# Designing a minibinder for phage NinH protein

The target is phage NinH protein from Enterobacterales.

Target sequence: MNAQLTTIPELLTLTRGNQTEAARKINSNRATIRKYARDFKATQHAIVNGVLMVYRGQLGQHKRNGHG

Starting binder: SEEEYAEAVKKHLKFMRRSLKKRPVKDPKNIKYLLRWLKEAQEEFNEEAKDSKKLRKILAKEFKKVIKILKKELAAQ

This is the structural model for those sequences.
């Protein structure tokens, strides 16, 4: 399986520190970017194929990915 | 564990160093943000690894490498 996994620290590097662009790429906001900016172990979040997934977070819509 | 945390941070710093060498950060605001971000990350790591001087030393070298690149870029502005 070649699902693309990344983290917000990596995303911030890819956007050259541009928090607004990082947030836009995962359809989120800068506050969320700041919250996970140092979650290097990906124990609180992950980005899977451009979709932000959060663990036990109280982030509202990002924690609820909808039921199919 | 402290060792798993150190590996994750080290892996990220290595990725960051390679990425920044390939394409530098041009915007001084973003350089300053990344420098502050690195400082905070190192402080947080040092607190988590306060019982392992060895890990703190290893990671300090890795942080220094990336910080040096960004400081050079900032000074060139």
């Amino acid at each position: 399986m070649n699902a693309q996994l990344t983290t917000i620290p990596e995303l911030l590097t890819l956007t050259r520190g541009n928090q607004t662009e990082a947030a836009r790429k995962i359809n989120s906001n800068r506050a969320t970017i700041r919250k996970y900016a140092r979650d290097f172990k990906a124990t609180q979040h992950a980005i899977v194929n451009g979709v932000l997934m959060v663990y036990r977070g109280q982030l509202g819509q990002h924690k609820r990915n909808g039921h199919g | 564990s402290e060792e798993e945390y150190a590996e994750a941070v080290k892996k990220h710093l290595k990725f960051m160093r390679r990425s920044l060498k390939k394409r530098p950060v041009k915007d001084p605001k973003n350089i300053k943000y990344l420098l502050r971000w690195l400082k905070e990350a190192q402080e947080e790591f040092n607190e988590e690894a306060k019982d392992s001087k060895k890990l703190r030393k290893i990671l300090a070298k890795e942080f220094k490498k990336v910080i040096k690149i960004l400081k050079k870029e900032l000074a060139a502005q």

All structures and binding outcomes here are computed predictions, with no experiments behind them.

## Round 1: F15->D/N30->E

The starting binder is the baseline until a round improves on it. Its F15, in helix 1, lies against target E10, T13 and L14, while N30, in helix 2, touches target G17. Does making both acidic leave binding better or worse?

Far worse, the prediction says. No reliable pose emerges. Repulsion between D15 and target E10 may contribute, but the two mutations cannot be separated here.

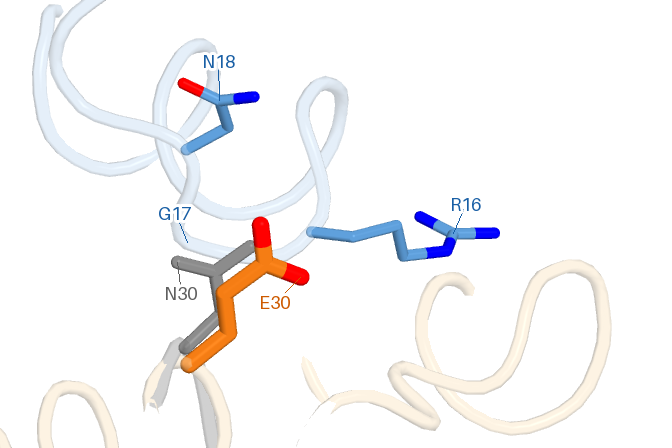
N30->E overlaid on the baseline pose, with the old side chain gray, the new one orange and target R16, G17 and N18 blue. Each close-up shows one of several predicted models, with close polar atoms joined by dashes; a bond that most other predictions lack is treated as absent in the text.

## Round 2: E40->Y

The binder's E40, in helix 2, rests against target R38 and forms a salt bridge with it. Is tyrosine here a help, a hindrance or neither?

A predicted hindrance. Y40 still touches the arginine but cannot pair with its charge. The lost bridge need not be the whole cause, since a bulky ring may also fit poorly.

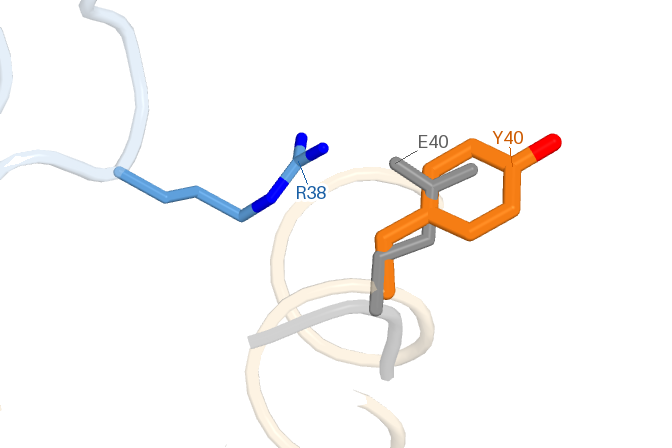
E40->Y beside target R38.

## Round 3: F15->N/A41->W

F15 covers target E10, T13 and L14, and A41, in helix 2, meets target R38 and F40. Do asparagine and tryptophan, respectively, make a better or a worse binder?

A much worse one, as modelled, with no dependable placement on the target. Either the polar amide or the very large indole could be responsible.

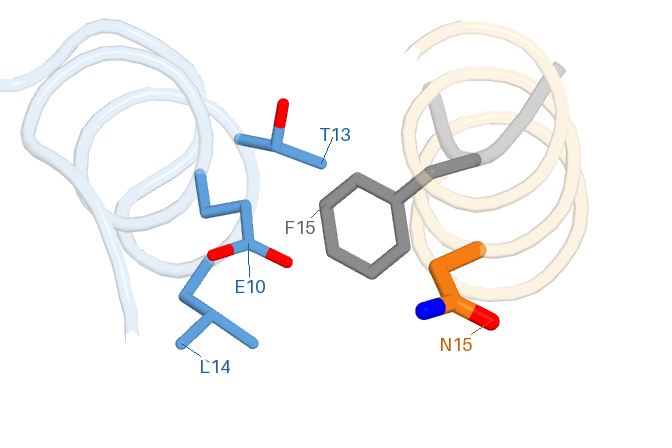
F15->N beside target E10, T13 and L14.

## Round 4: M16->R

M16, in helix 1, leans on target T13. Is the arginine version a better binder than the baseline?

No, it is predicted to be far poorer, and its pose is uncertain. A plausible reading is that the space beside target T13 accepts a flexible nonpolar chain but offers a positive charge too little compensation for shedding water.

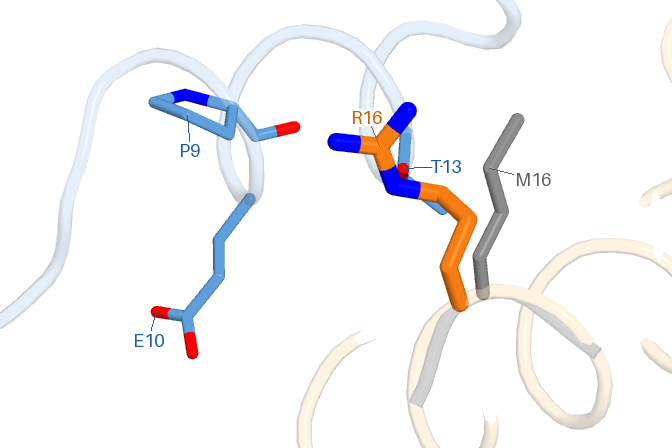
M16->R overlaid on the baseline pose, near target P9, E10 and T13.

## Round 5: Y5->F/E44->H

Y5, in helix 1, touches target K41, while E44, in helix 2, forms a salt bridge with target R38. Does replacing them with phenylalanine and histidine affect binding?

It seems to: predicted binding weakens sharply, leaving no trustworthy pose. A hydroxyl and a negative charge disappear together, and either loss might matter beside these basic target residues.

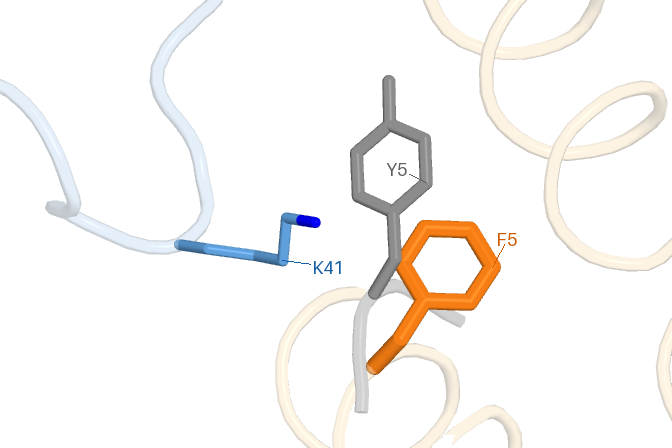
Y5->F beside target K41.

## Round 6: F15->I/N30->E

F15 contacts target E10, T13 and L14, and N30 sits against target G17. What are isoleucine at 15 and glutamate at 30 likely to do to binding?

Diminish it greatly, according to the prediction. The binder finds no convincing position. N30->E is shared with round 1, which makes it a suspect, though this pair alone cannot establish that.

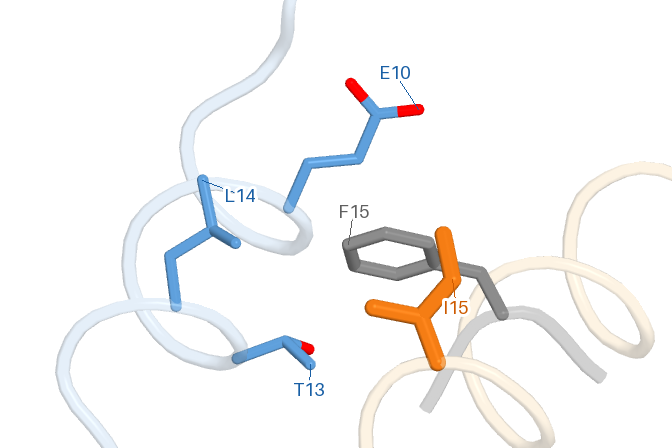
F15->I beside target E10, T13 and L14.

## Round 7: F15->I

Now only F15 changes, giving up the ring that lies on target E10, T13 and L14. Does isoleucine leave binding better or worse?

Neither; predicted binding looks about equal, and the baseline stays. I15 makes no lasting target contact, so the ring's packing appears dispensable. The comparison also points to N30->E as the damaging mutation in round 6, perhaps because a longer, charged chain fits badly against target G17.

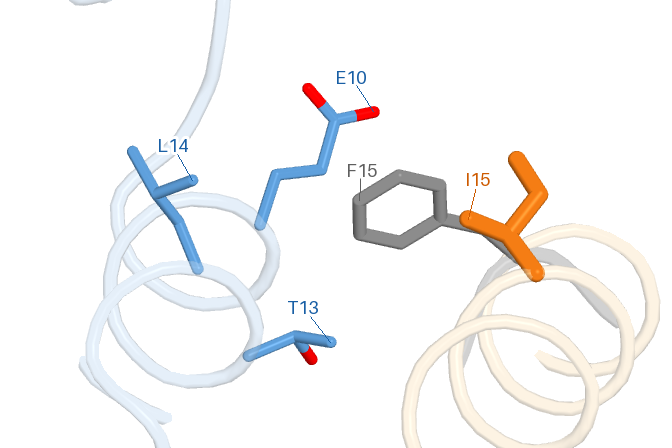
F15->I with target E10, T13 and L14.

## Round 8: F15->W/E40->L

F15 rests on target E10, T13 and L14, and E40 pairs with target R38. Are tryptophan at 15 and leucine at 40 a help, a hindrance or neither?

Neither, really, in the prediction, so they are not kept. W15 reaches the same three residues, and L40 touches the arginine without a salt bridge. That bridge may be expendable, unless the larger ring offsets its loss.

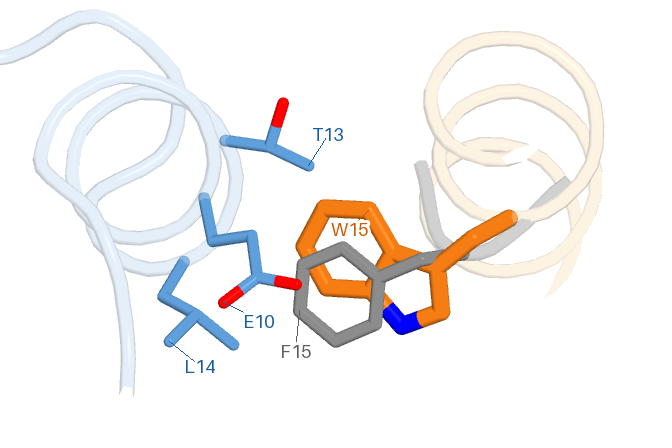
F15->W beside target E10, T13 and L14.

## Round 9: R23->N/N30->E

R23, in the binder's loop, hydrogen-bonds to the backbone of target L14. It also touches target R16 and makes a backbone hydrogen bond to it, bringing two positive charges close. N30 meets target G17. Do asparagine at 23 and glutamate at 30 make a better or a worse binder?

A far worse one, as computed, with no settled pose. Any relief of charge repulsion could be masked by N30->E.

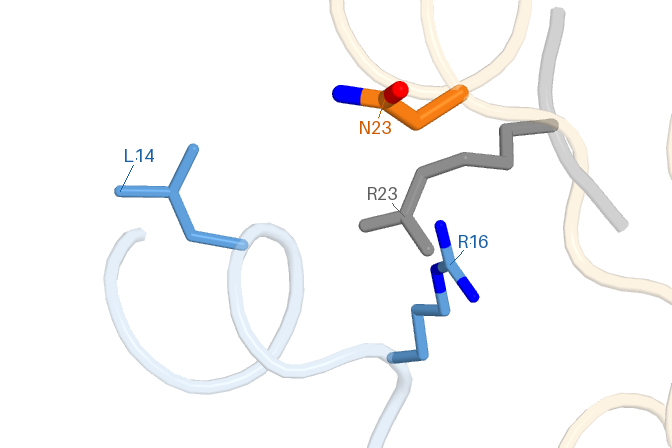
R23->N beside target L14 and R16.

## Round 10: Y5->F

Y5 lies against target K41, and this mutation removes only its hydroxyl. Is the phenylalanine version better than the baseline?

No, it is a poorer binder by prediction. F5 touches both target F40 and K41, so the contacts do not explain the decline. The larger drop in round 5 suggests that E44->H did additional harm there.

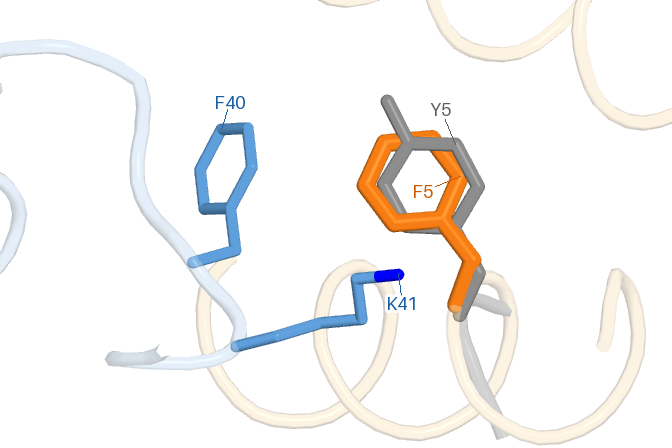
Y5->F near target F40 and K41, with the old binder overlaid on the new pose.

## Round 11: N30->E/Y33->F

N30 touches target G17, and Y33, one turn along helix 2, spans target L12, G17 and Q19. Does adding a charge at 30 and removing the hydroxyl at 33 affect binding?

Apparently so: modelled binding falls steeply, and no pose is reliable. Every pair containing N30->E has fared this way, so little can be inferred about the hydroxyl.

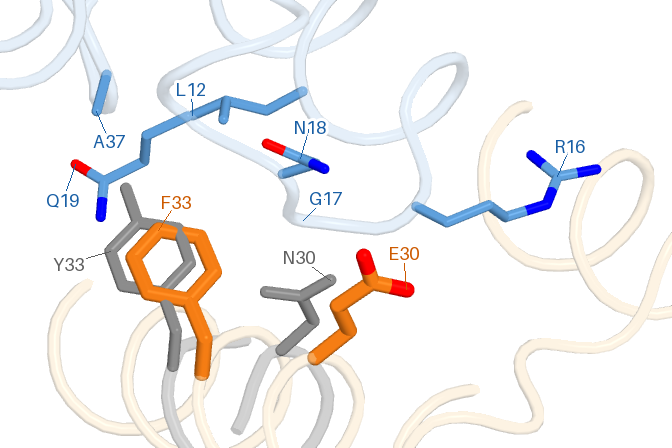
N30->E/Y33->F among target L12, R16, G17, N18, Q19 and A37.

## Round 12: S19->Q/R23->E

S19, in helix 1, hydrogen-bonds to target R16 through both backbone and side chain. R23 bonds to target L14 and R16, with its positive charge close to that arginine. What are glutamine at 19 and glutamate at 23 likely to do to binding?

They are expected to enhance it, and both enter the baseline. Q19 keeps the hydrogen bonds and adds packing against target T13 and L14. E23 retains only the backbone bond to target R16, but the like-charge pairing is gone. Elsewhere, binder H12 gains a hydrogen bond to target T13, and binder L34 reaches target R16. Longer reach and reduced repulsion may both contribute.

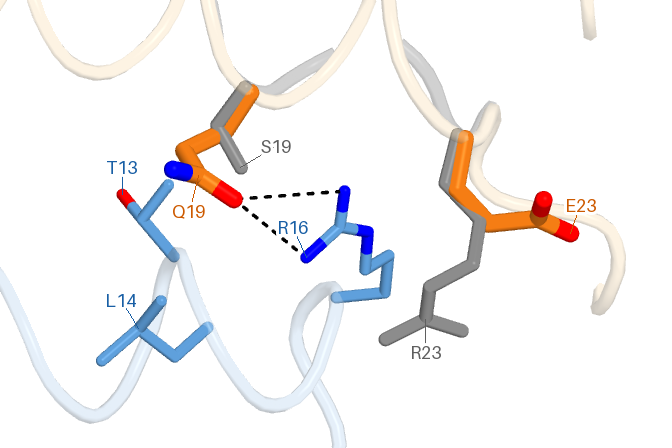
S19->Q/R23->E beside target T13, L14 and R16.

## Round 13: L34->R/W37->Y

In helix 2, L34 touches target R16 and G17. W37 nestles among target P9, L12, A37, R38 and F40, hydrogen-bonding to that alanine's backbone. Do arginine at 34 and tyrosine at 37 leave binding better or worse?

Much worse, by prediction, with no credible pose. R34 could repel target R16, and tyrosine may not reproduce the indole's broad fit, but neither effect is isolated.

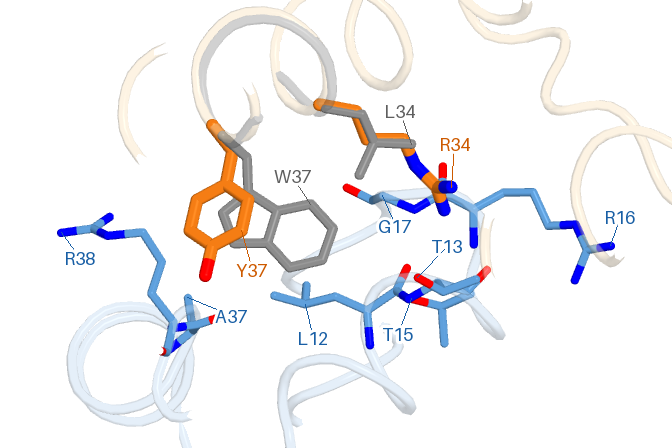
L34->R/W37->Y overlaid on the baseline pose, near target residues including L12, R16, G17, A37 and R38.

## Round 14: A41->Y

A41 offers only a methyl group to target R38 and F40. Is tyrosine a help, a hindrance or neither?

A predicted help, and Y41 joins the baseline. Its ring lies against target F40. Binder H12, E44 and E48 gain packing against target T13, F40 and K41, respectively, while binder A8 and V9 lose their contacts. Aromatic packing probably favors this shift toward helix 2.

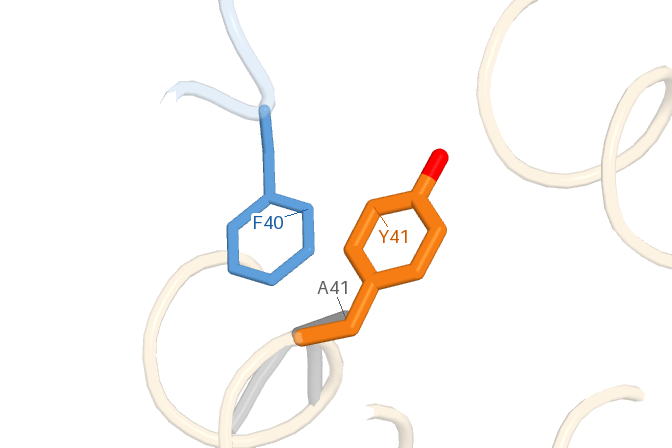
A41->Y near target F40, with the old binder overlaid on the new pose.

## Round 15: E40->I/Y41->L

E40 forms its salt bridge with target R38, and Y41 rests on target F40. Do isoleucine and leucine make a better or a worse binder?

A far worse one, as modelled. Both touch target R38, and L41 also meets target F40, but the bridge is lost. Helix 1 gains some contacts, while the packing that binder H12, E44 and E48 acquired in round 14 disappears. Losing the ring may undo that arrangement, and isoleucine's branching may also suit the helix poorly.

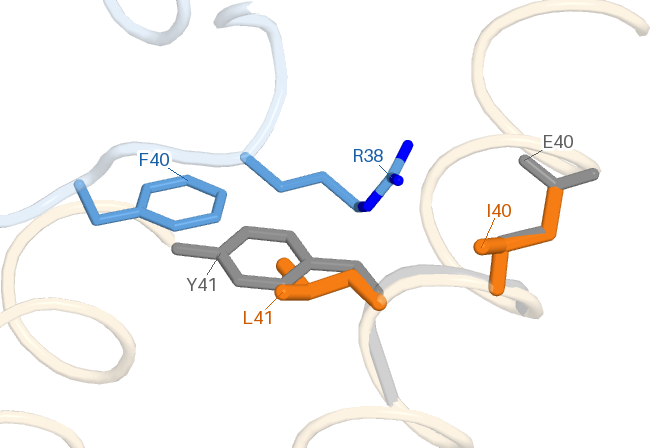
E40->I/Y41->L near target R38 and F40, with the old binder overlaid on the new pose.

## Round 16: F15->M

In the current baseline, F15 touches target T13 and L14. Is the methionine version the better binder?

No, it is computed to be poorer. M15 contacts target E10 and T13 and leaves target L14. Since isoleucine was tolerated earlier with no stable contact at all, this exchange does not readily explain the result.

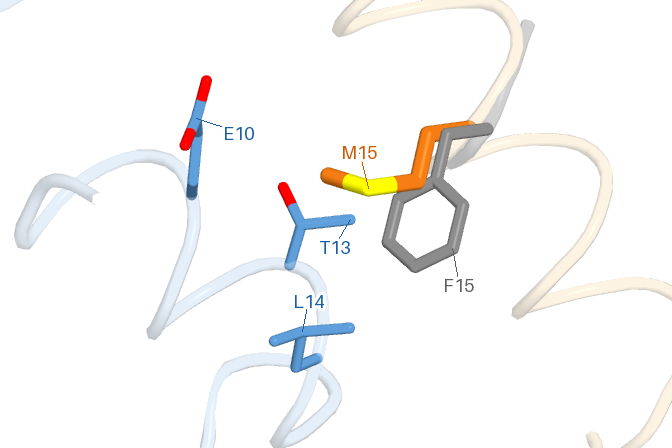
F15->M beside target E10, T13 and L14.

## Round 17: V25->A/E40->N

V25, in the loop, touches target R16, and E40 pairs with target R38. Does changing them to alanine and asparagine affect binding?

It seems to: predicted binding improves, and both are carried forward. A25 and N40 still touch their respective arginines. The salt bridge to target R38 now comes from binder E44, and binder N30 gains contact with target N18. Smaller side chains may let the binder settle more comfortably, though neither mutation can take sole credit.

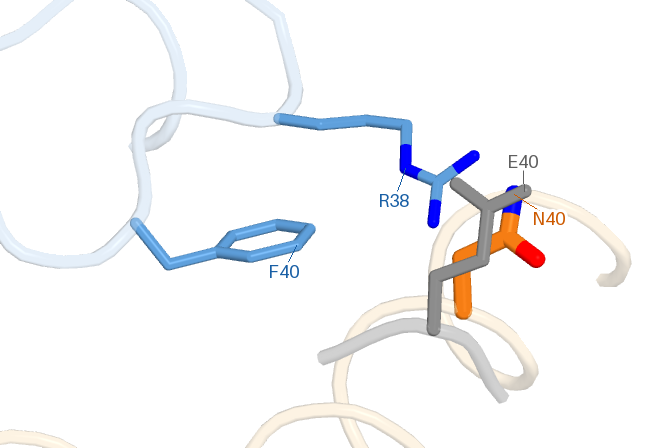
E40->N beside target R38 and F40.

## Round 18: Y33->E/E48->K

Y33 covers target L12, G17 and Q19, while E48, farther along helix 2, forms a salt bridge with target K41. What are glutamate at 33 and lysine at 48 likely to do to binding?

Diminish it severely, the prediction suggests, with no well-defined pose. One mutation removes a broad ring and the other puts a positive charge where it could repel target K41; either might suffice.

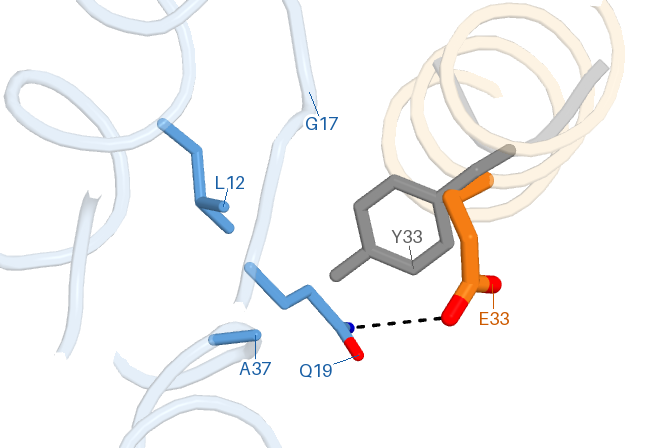
Y33->E beside target L12, G17, Q19 and A37.

## Round 19: A25->V/Y41->A

A25 touches target R16, and Y41 lies on target F40. Does restoring the starting valine and alanine leave binding better or worse?

Worse, as predicted, so the baseline stands. V25 keeps its contact, and A41 meets target R38 and F40. Binder A8 and V9 return to the interface, but E44 leaves target F40 and E48 loses its bridge to target K41. This largely reverses round 14, consistent with a role for the tyrosine, although V25 may contribute.

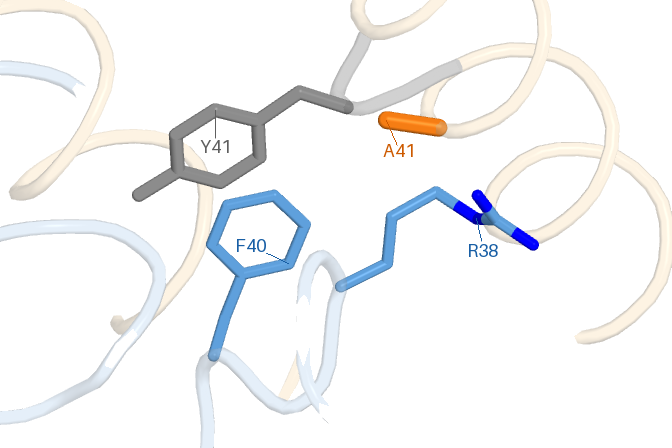
Y41->A beside target R38 and F40.

## The final design

The best design comes from round 17 and carries S19->Q/R23->E/V25->A/E40->N/A41->Y. It is predicted to bind far better than the starting binder, with a confidently modelled interface.

Final sequence: SEEEYAEAVKKHLKFMRRQLKKEPAKDPKNIKYLLRWLKNYQEEFNEEAKDSKKLRKILAKEFKKVIKILKKELAAQ

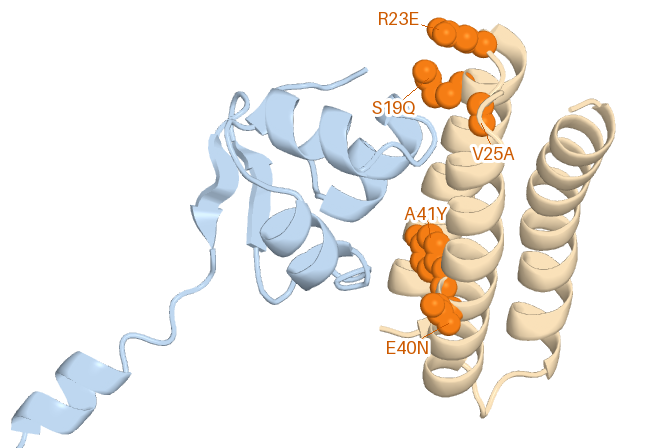
The final complex, with the target pale blue, the binder pale orange and side chains that differ from the start as orange spheres.

## What this target wants from a binder

The predictions favor an aromatic face on helix 2: Y33 against target L12, G17 and Q19, W37 against target P9, L12 and F40, and Y41 against target F40. Of these, only Y41 has its benefit isolated. Beside that face, they favor acidic E44 and E48 for target R38 and K41, which appears to leave position 40 free to be a neutral asparagine.

Around target R16, the preferred combination is hydrogen-bonding Q19, acidic E23, small A25 and nonpolar L34, although these positions were only changed in pairs. On helix 1, the predictions support keeping Y5 with its hydroxyl against target K41, and H12 and nonpolar M16 against target T13. Position 15 tolerates isoleucine in the starting binder, but no replacement tried improves on phenylalanine.

The predictions argue against glutamate at 30, arginine at 16, tyrosine at 40, methionine at 15 and phenylalanine at 5. They also strongly disfavor the pairs L34->R/W37->Y, Y33->E/E48->K and E40->I/Y41->L, each of which alters the aromatic face while adding positive charge or removing negative charge near the target's basic residues.